Mutating a nanobody against a Bacillales monooxygenase

The starting design was a 124-residue nanobody that sat against a monooxygenase from Bacillales through its CDR2 and CDR3 loops. All structures and outcomes here are predictions from a model, and none was checked by experiment.

Target sequence: MIITHAELQVNPAKEEEFLAEIRTLIAASKQEEGNVDYSLKRDVENPNHFTMIEMWKDMDAVQSHNNSEHFKAFGAKAQAFLAGPLAVRMFEGQELKLS

Starting nanobody: DVQLVESGGGLVQPGGSLRLSCAASGRTFSLKAMGWFRQAPGKEREFIGAILLLPGFKYYAVSEKGRFTISRDNSKNTLYLQMNSLRPEDTAVYYCAAGRSGTYYDDADEYDYWGQGTLVTVSS

Computed backbone of the complex, before any changes:
Amino acid sequence: MIITHAELQVNPAKEEEFLAEIRTLIAASKQEEGNVDYSLKRDVENPNHFTMIEMWKDMDAVQSHNNSEHFKAFGAKAQAFLAGPLAVRMFEGQELKLS
Amino acid sequence: DVQLVESGGGLVQPGGSLRLSCAASGRTFSLKAMGWFRQAPGKEREFIGAILLLPGFKYYAVSEKGRFTISRDNSKNTLYLQMNSLRPEDTAVYYCAAGRSGTYYDDADEYDYWGQGTLVTVSS
Repeated sequence: MIITHAELQVNPAKEEEFLAEIRTLIAASKQEEGNVDYSLKRDVENPNHFTMIEMWKDMDAVQSHNNSEHFKAFGAKAQAFLAGPLAVRMFEGQELKLS
Repeated sequence: DVQLVESGGGLVQPGGSLRLSCAASGRTFSLKAMGWFRQAPGKEREFIGAILLLPGFKYYAVSEKGRFTISRDNSKNTLYLQMNSLRPEDTAVYYCAAGRSGTYYDDADEYDYWGQGTLVTVSS
């Protein structure tokens, strides 16, 4: 499983527009076959900072997402909403099932 | 290590276009970002734009106003800079850079590898 943290610094004057666009992205991304989870979190300590937490079956699913029309459409608009460049951290792992 | 070689610089008239290439070789699997910078005589190095290799996200300096486009070959470690509507103030040495960090890639200090540069001269 691939876990992605995509960190977004959002221009506060553009937050409403950002949230409208990101909701479209989330809905479409959750429909992808290889998607396990796709959710946006706000940083309580820095409320203009968000992290998209993504979980993908494998790297092929990540590549399919990166080439998708819904991701490209968001990417084409993203600089208008962001106060800085998108930052991405990727991890490989598996959910622990303790029992 | 990683080696970067820029090409495509030269003399161009105002209003013209030019496409720069940056070929990356060596241990390129460790790279997370590639970017373009420029330095005009007597000025500090200026960020033009960069691509975060995964997920392919592009980020441009606000001052470029849509005149420059970054792209890369899907199966190659080659970065391109398409420059349109060139002006005399675009005259500079253009540098390709590559880094192992996925953050702050609009900051030159975050880049581990640099090309030697290619000169672009915009003159009538």

Residues are numbered sequentially along each chain, not by an antibody scheme. In CDR2, Leu52 and Leu54 rested on the target's strand residues Val88 and Met90, respectively, and Pro55 on its helical residues Asn66 and Phe71. Binder Phe57 lay against target Ala78 and Leu86, and binder Tyr59 against target Gln79, Gly84 and Pro85. The backbone of framework Tyr60 hydrogen-bonded to that same Gln79.

In CDR3, Gly102 formed a backbone-to-backbone hydrogen bond with target Val88, while Thr103 touched target Ala87 and Asp106 touched target Pro85. Binder Tyr105 covered the target's loop residues Pro85 and Leu86 and hydrogen-bonded to the backbone of the latter. Each variant was made from, and compared with, the best design so far, called the incumbent.

The first mutation, P55Q in CDR2, was predicted to strengthen binding. Where proline had touched target Asn66 and Phe71, glutamine lay against Phe71 and Val88, and the backbone of binder Leu54 gained a hydrogen bond to target Asn66. Removing the proline ring may have freed the loop to make that bond. This variant became the incumbent.

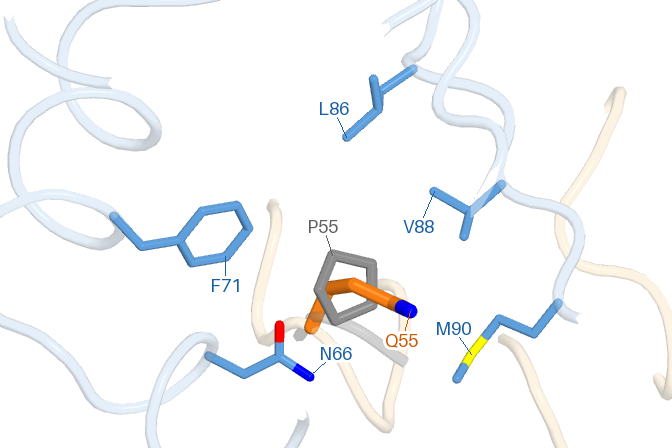
P55Q, with the old side chain in gray, the new one in orange, and target Asn66, Phe71, Leu86, Val88 and Met90 in blue. Here and below, any dashes link polar atoms that lie close in one sampled model; the text goes by what most predictions agree on, which may be fewer bonds.

With Y105A in CDR3, the modelled interaction got stronger. Alanine kept the contact with target Pro85 but gave up the tyrosine's packing and hydrogen bond at Leu86. Meanwhile, binder Leu52 moved from target Val88 to Leu86, and binder Tyr59 gained a hydrogen bond to the backbone of target Gly84. The bulky ring, despite its own contacts, may have kept CDR2 from settling onto this target loop. Y105A was carried forward.

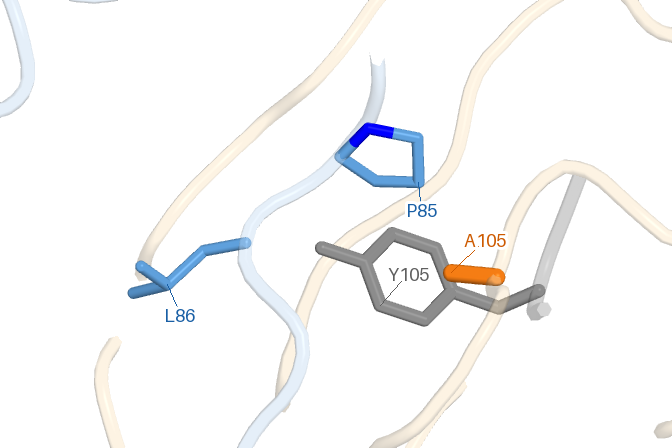
Y105A beside target Pro85 and Leu86.

Q55W was predicted to be strongly deleterious. Glutamine had fitted against target Phe71 and Val88, but with tryptophan the nanobody could not be placed reliably at all. The large indole may not fit between the target's helix and strand, though there were no dependable contacts to confirm this.

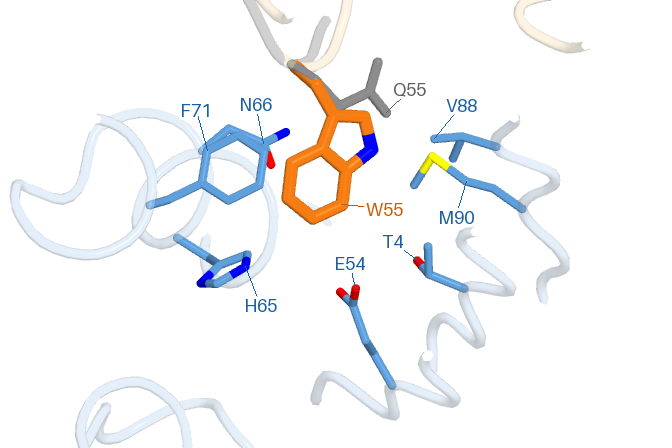
Q55W laid onto the earlier design's pose, near target His65, Asn66, Phe71, Val88 and Met90.

T103N in CDR3 was predicted to be roughly neutral. In the incumbent, threonine touched target Ala87 and Arg89. Asparagine kept Ala87, left Arg89 and hydrogen-bonded to the backbone of target Val88, while binder Gly102 lost its own bond to that residue. The new bond seemed merely to replace an existing one, and threonine stayed.

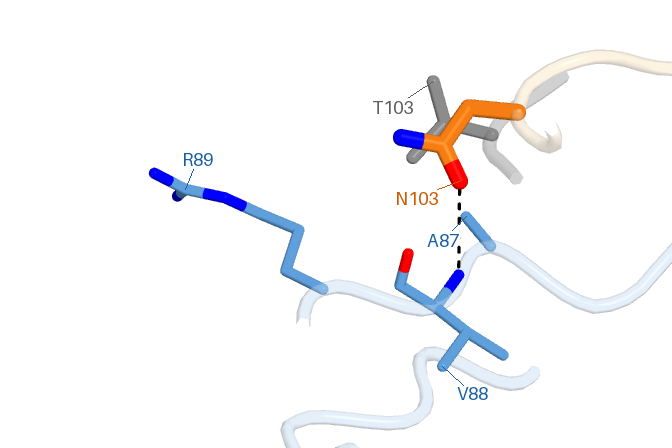
T103N with target Ala87, Val88 and Arg89.

The predicted effect of Y104F was negative. Binder Tyr104 had only grazed target Glu7, Pro85 and Ala87, and phenylalanine was similarly loose against Glu7, Ala87 and Arg89. Such faint contacts did not explain the result, although a hydroxyl could be useful near the acidic Glu7.

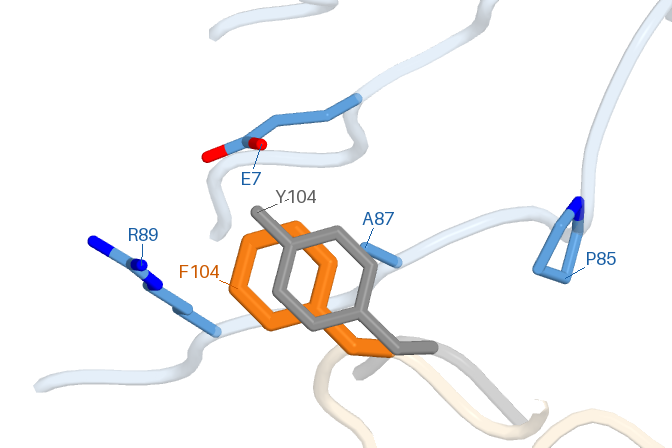
Y104F among target Glu7, Pro85, Ala87 and Arg89.

A105S made the nanobody less likely to bind, by the model. Alanine had sat against target Pro85, which serine scarcely reached. Binder Tyr59 lost both its packing on that proline and its hydrogen bond to target Gly84, and binder Phe57 shifted from target Ala78 to Phe71. A polar hydroxyl probably suited the proline ring less well than a plain methyl group.

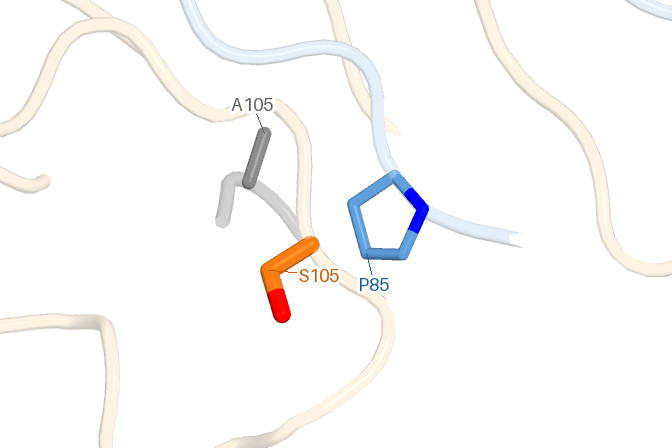
A105S next to target Pro85.

Q55L was predicted to weaken binding greatly. The glutamine's contacts with target Phe71 and Val88 might suggest a site for a hydrophobic residue, yet leucine gave no trustworthy bound arrangement. Since leucine is close to glutamine in size, bulk alone was an unlikely cause. Its branched shape or lack of a polar end may have mattered.

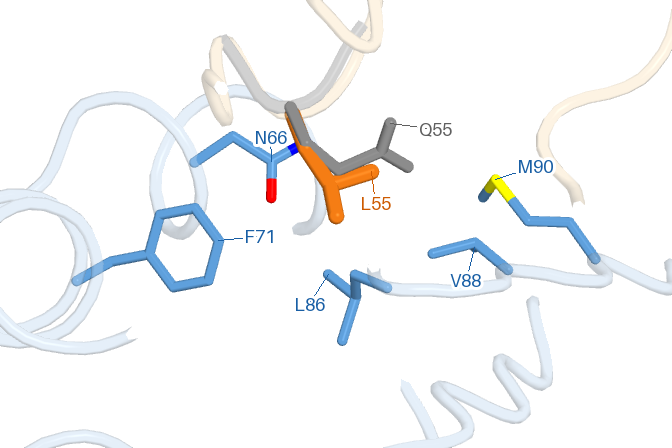
Q55L with target Asn66, Phe71, Leu86, Val88 and Met90.

G102A in CDR3 was predicted to be beneficial. Alanine kept the glycine's backbone hydrogen bond with target Val88 and added no contact of its own. The gains appeared at binder Tyr104, which now hydrogen-bonded to target Glu7 and rested on target Ala87. Alanine allows fewer backbone conformations than glycine, so it may have steadied the loop in a shape that presented the tyrosine. The incumbent now carried P55Q/G102A/Y105A.

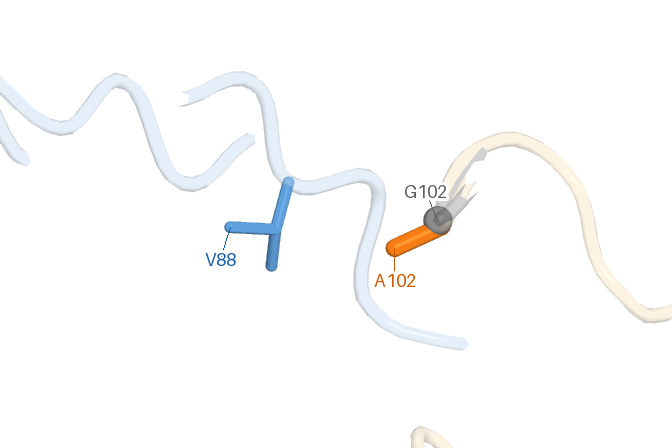
G102A beside target Val88.

With Y104T, the modelled interaction got weaker. Tyrosine had reached target Glu7 and Ala87, whereas threonine made no lasting contact, and neighbouring binder Thr103 also came away from Ala87. Threonine has a hydroxyl too, but presumably holds it too close to the backbone to reach the glutamate.

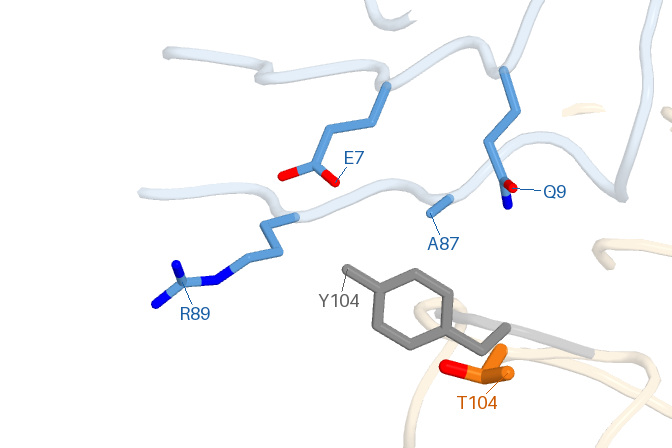
Y104T with target Glu7, Gln9, Ala87 and Arg89.

A105S, tried again with binder Ala102 in place, had a strongly negative predicted effect. As before, serine only brushed the target Pro85 on which alanine had rested. In CDR2, Leu52 lost target Leu86, Gln55 lost target Val88, and Phe57 exchanged target Ala78 for Phe71. New packing of binder Tyr60 on target Gln79 evidently did not compensate. A small change in CDR3 again seemed to unsettle the other loop.

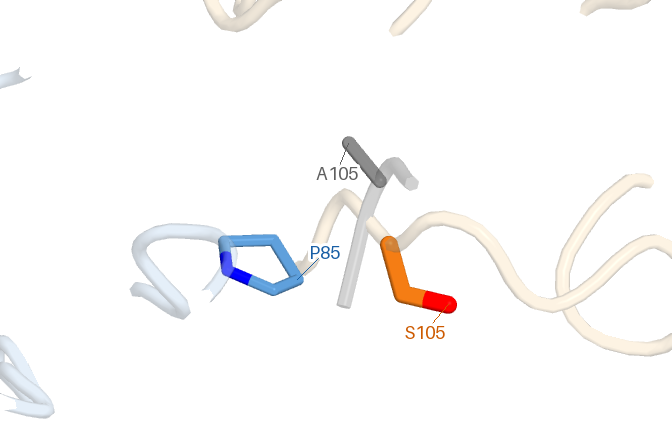
A105S shown with target Pro85.

L54Q in CDR2 left the nanobody much less likely to bind, by the model. Leucine had lain against target Met90 while its backbone bonded to target Asn66, and with glutamine no reliable complex emerged. An amide would plausibly be a poor partner for the nonpolar surface around target Met90, Met59 and Val62.

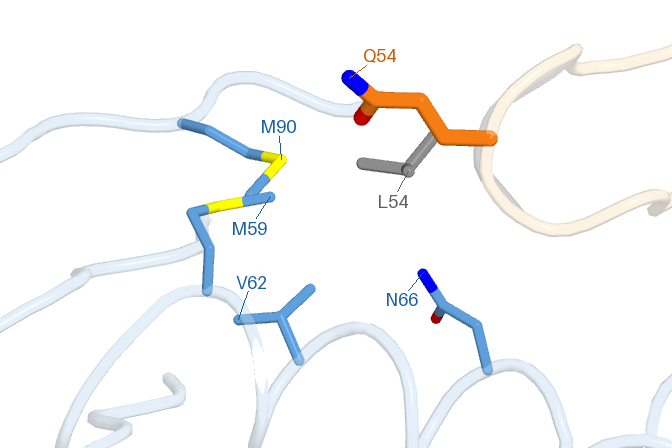
L54Q laid onto the earlier design's pose, with target Met59, Val62, Asn66 and Met90.

F57L was predicted to weaken binding. The incumbent's phenylalanine spanned target Gly75, Ala78 and Leu86. Leucine held on to Gly75 and Leu86 but touched Phe71 in place of Ala78. Small residues such as glycine and alanine leave a shallow surface on a helix, which a broad, flat ring probably covered better.

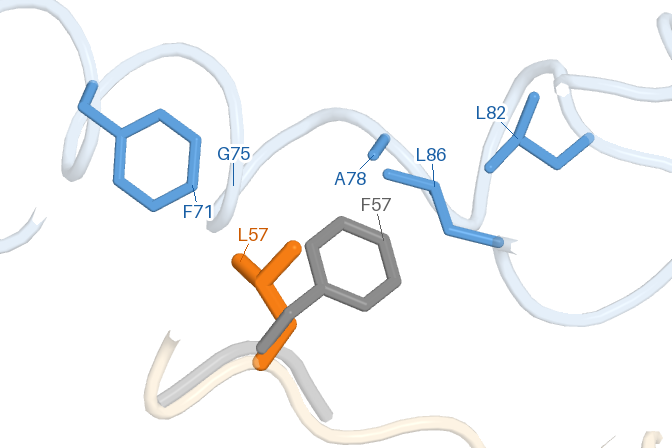
F57L among target Phe71, Gly75, Ala78, Leu82 and Leu86.

The modelled interaction became much weaker with L52M. Methionine retained the leucine's contact with target Leu86 and added Val88. However, binder Tyr59 lost its hydrogen bond to target Gly84, and binder Ala105 came off target Pro85. The longer side chain may have gained its local contact at the cost of the fit along the target loop.

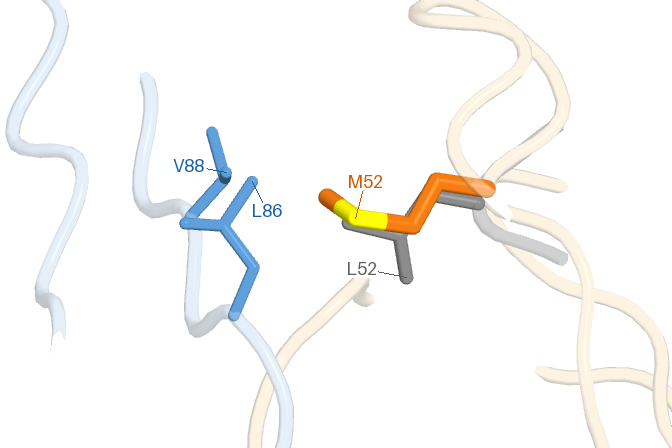
L52M against target Leu86 and Val88.

A105Y, which restored the starting residue, was predicted to be deleterious. Alanine had touched only target Pro85, and tyrosine also recovered its packing and backbone hydrogen bond at target Leu86. In exchange, binder Leu52 lost that leucine, binder Tyr59 its bond to target Gly84, and binder Tyr104 its bond to target Glu7. This supported the idea that a large residue here interfered with more valuable contacts nearby.

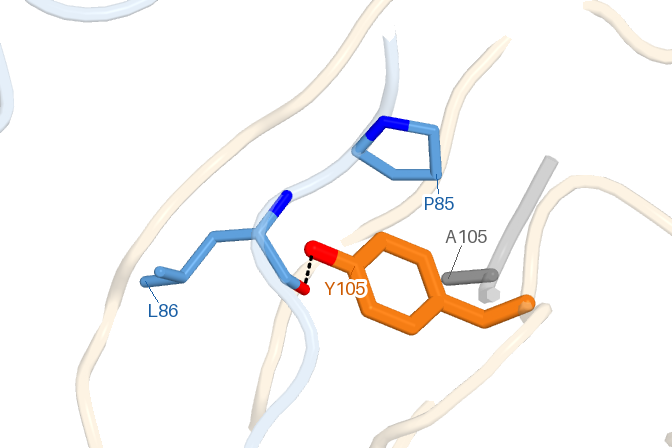
A105Y beside target Pro85 and Leu86.

For Y59A in CDR2, the predicted effect was large and negative. Tyrosine had stretched across target Gln79, Gly84 and Pro85 and bonded to the Gly84 backbone. With alanine, the model found no convincing placement for the nanobody. A methyl group offers neither the ring's surface nor its hydroxyl, so the mutation probably removed an anchor.

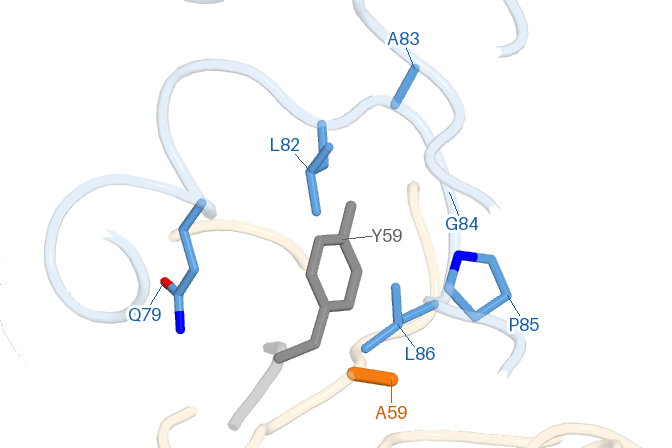
Y59A with target Gln79 and the loop from Leu82 to Leu86.

Y59H was predicted to weaken binding sharply. Histidine still lay on target Gly84 and Pro85, but lacked the tyrosine's contact with Gln79 and its bond to Gly84. In CDR3, Thr103 left target Ala87 and Arg89, and Tyr104 lost its bond to target Glu7. An aromatic ring alone appeared insufficient without the reach of tyrosine.

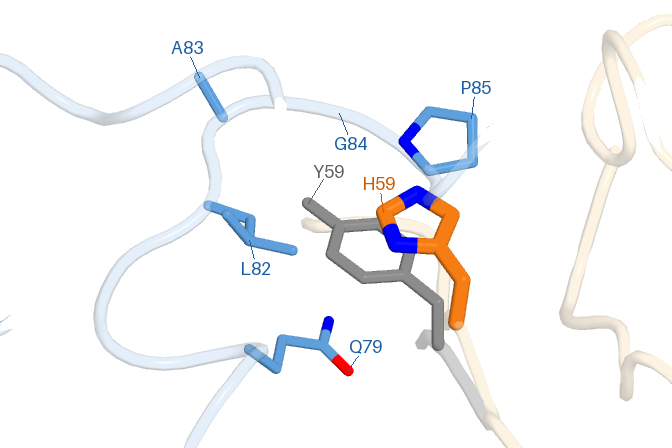
Y59H near target Gln79, Gly84 and Pro85.

By the model, the Q55I variant was far less likely to bind. Isoleucine touched target Asn66 and Phe71, as the original proline had, and missed the glutamine's contact with Val88. Binder Tyr104 also stopped packing against target Ala87. Glutamine had now outperformed proline, tryptophan, leucine and isoleucine, suggesting a preference for a flexible, unbranched chain with a polar tip, although no side-chain hydrogen bond was seen to account for it.

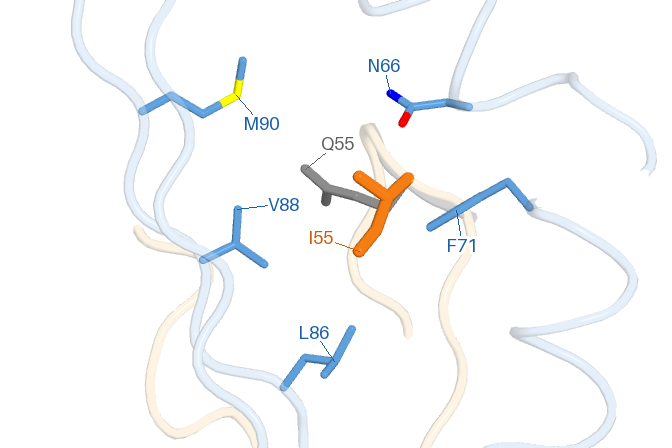
Q55I among target Asn66, Phe71, Leu86, Val88 and Met90.

Y59K was predicted to be highly deleterious. In place of the tyrosine's fit over target Gln79, Gly84 and Pro85, there was no well-defined binding mode to inspect. Lysine is long and can donate hydrogen bonds, but a flexible, charged chain was probably a poor substitute for a flat ring on this loop.

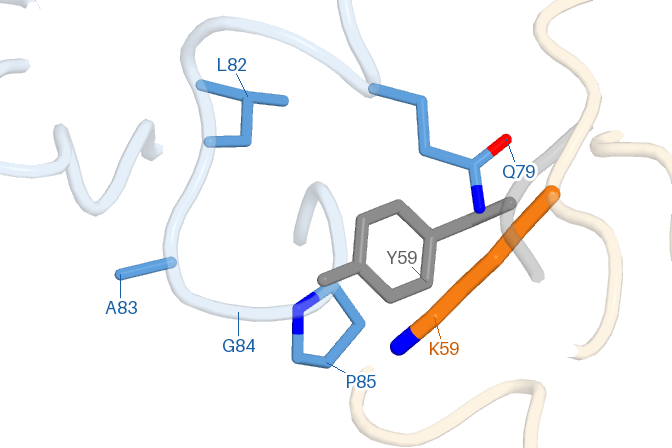
Y59K with target Gln79 and the loop from Leu82 to Pro85.

With L54N, the modelled interaction got far weaker. Leucine had supplied packing on target Met90 and a backbone bond to target Asn66, while asparagine left the nanobody's position uncertain. Both amides tried here had fared alike, which pointed to a need for a nonpolar side chain.

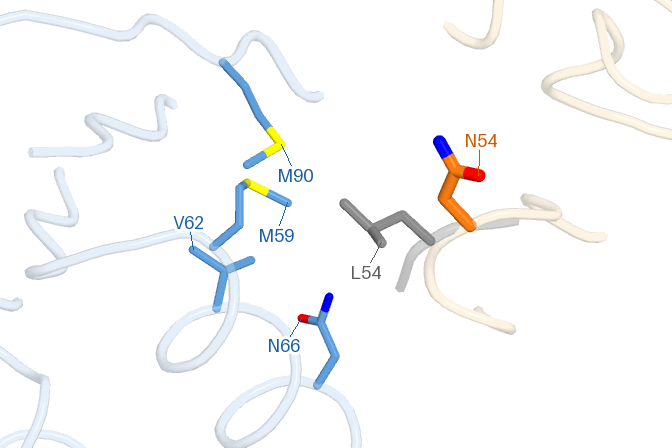
L54N near target Met59, Val62, Asn66 and Met90.

The best design overall was P55Q/G102A/Y105A. It was predicted to bind much more strongly than the starting nanobody, and its interface was modelled with confidence.

Final nanobody: DVQLVESGGGLVQPGGSLRLSCAASGRTFSLKAMGWFRQAPGKEREFIGAILLLQGFKYYAVSEKGRFTISRDNSKNTLYLQMNSLRPEDTAVYYCAAGRSATYADDADEYDYWGQGTLVTVSS

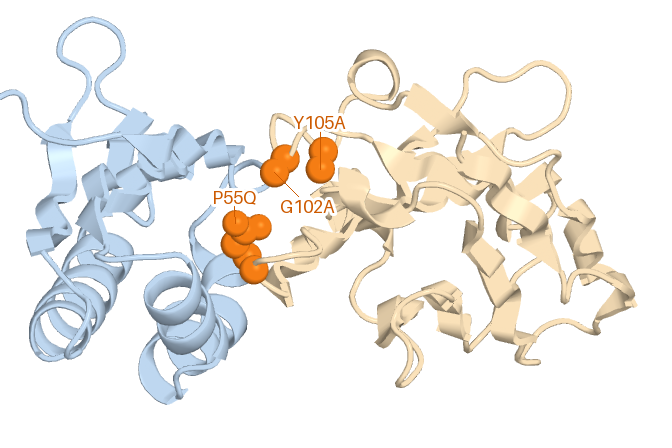
The whole final complex, with the target in pale blue, the binder in pale orange and the side chains of P55Q/G102A/Y105A as orange spheres.

The predictions favored a binder that covered the target's loop and strand from Gly84 to Met90, together with the helical surface alongside. Much of that interface rested on CDR2. It called for leucine at 52 against target Leu86, nonpolar leucine at 54 against target Met90, glutamine at 55 against target Phe71 and Val88, and phenylalanine at 57 over target Gly75 and Ala78. At binder position 59, tyrosine supplied both a ring for target Pro85 and a hydrogen bond to target Gly84.

In CDR3, the model preferred alanine at 102 with its backbone paired to target Val88, tyrosine at 104 to reach target Glu7, and a small nonpolar alanine at 105 on target Pro85. Binder position 103 accepted threonine or asparagine about equally. The predictions argued against methionine at 52, amides at 54, proline or large hydrophobic residues at 55, leucine at 57, serine or tyrosine at 105, and every replacement tried for the binder's tyrosines at 59 and 104. Throughout, they favored side chains that let both loops sit well together over those that added a local contact while their neighbours lost theirs.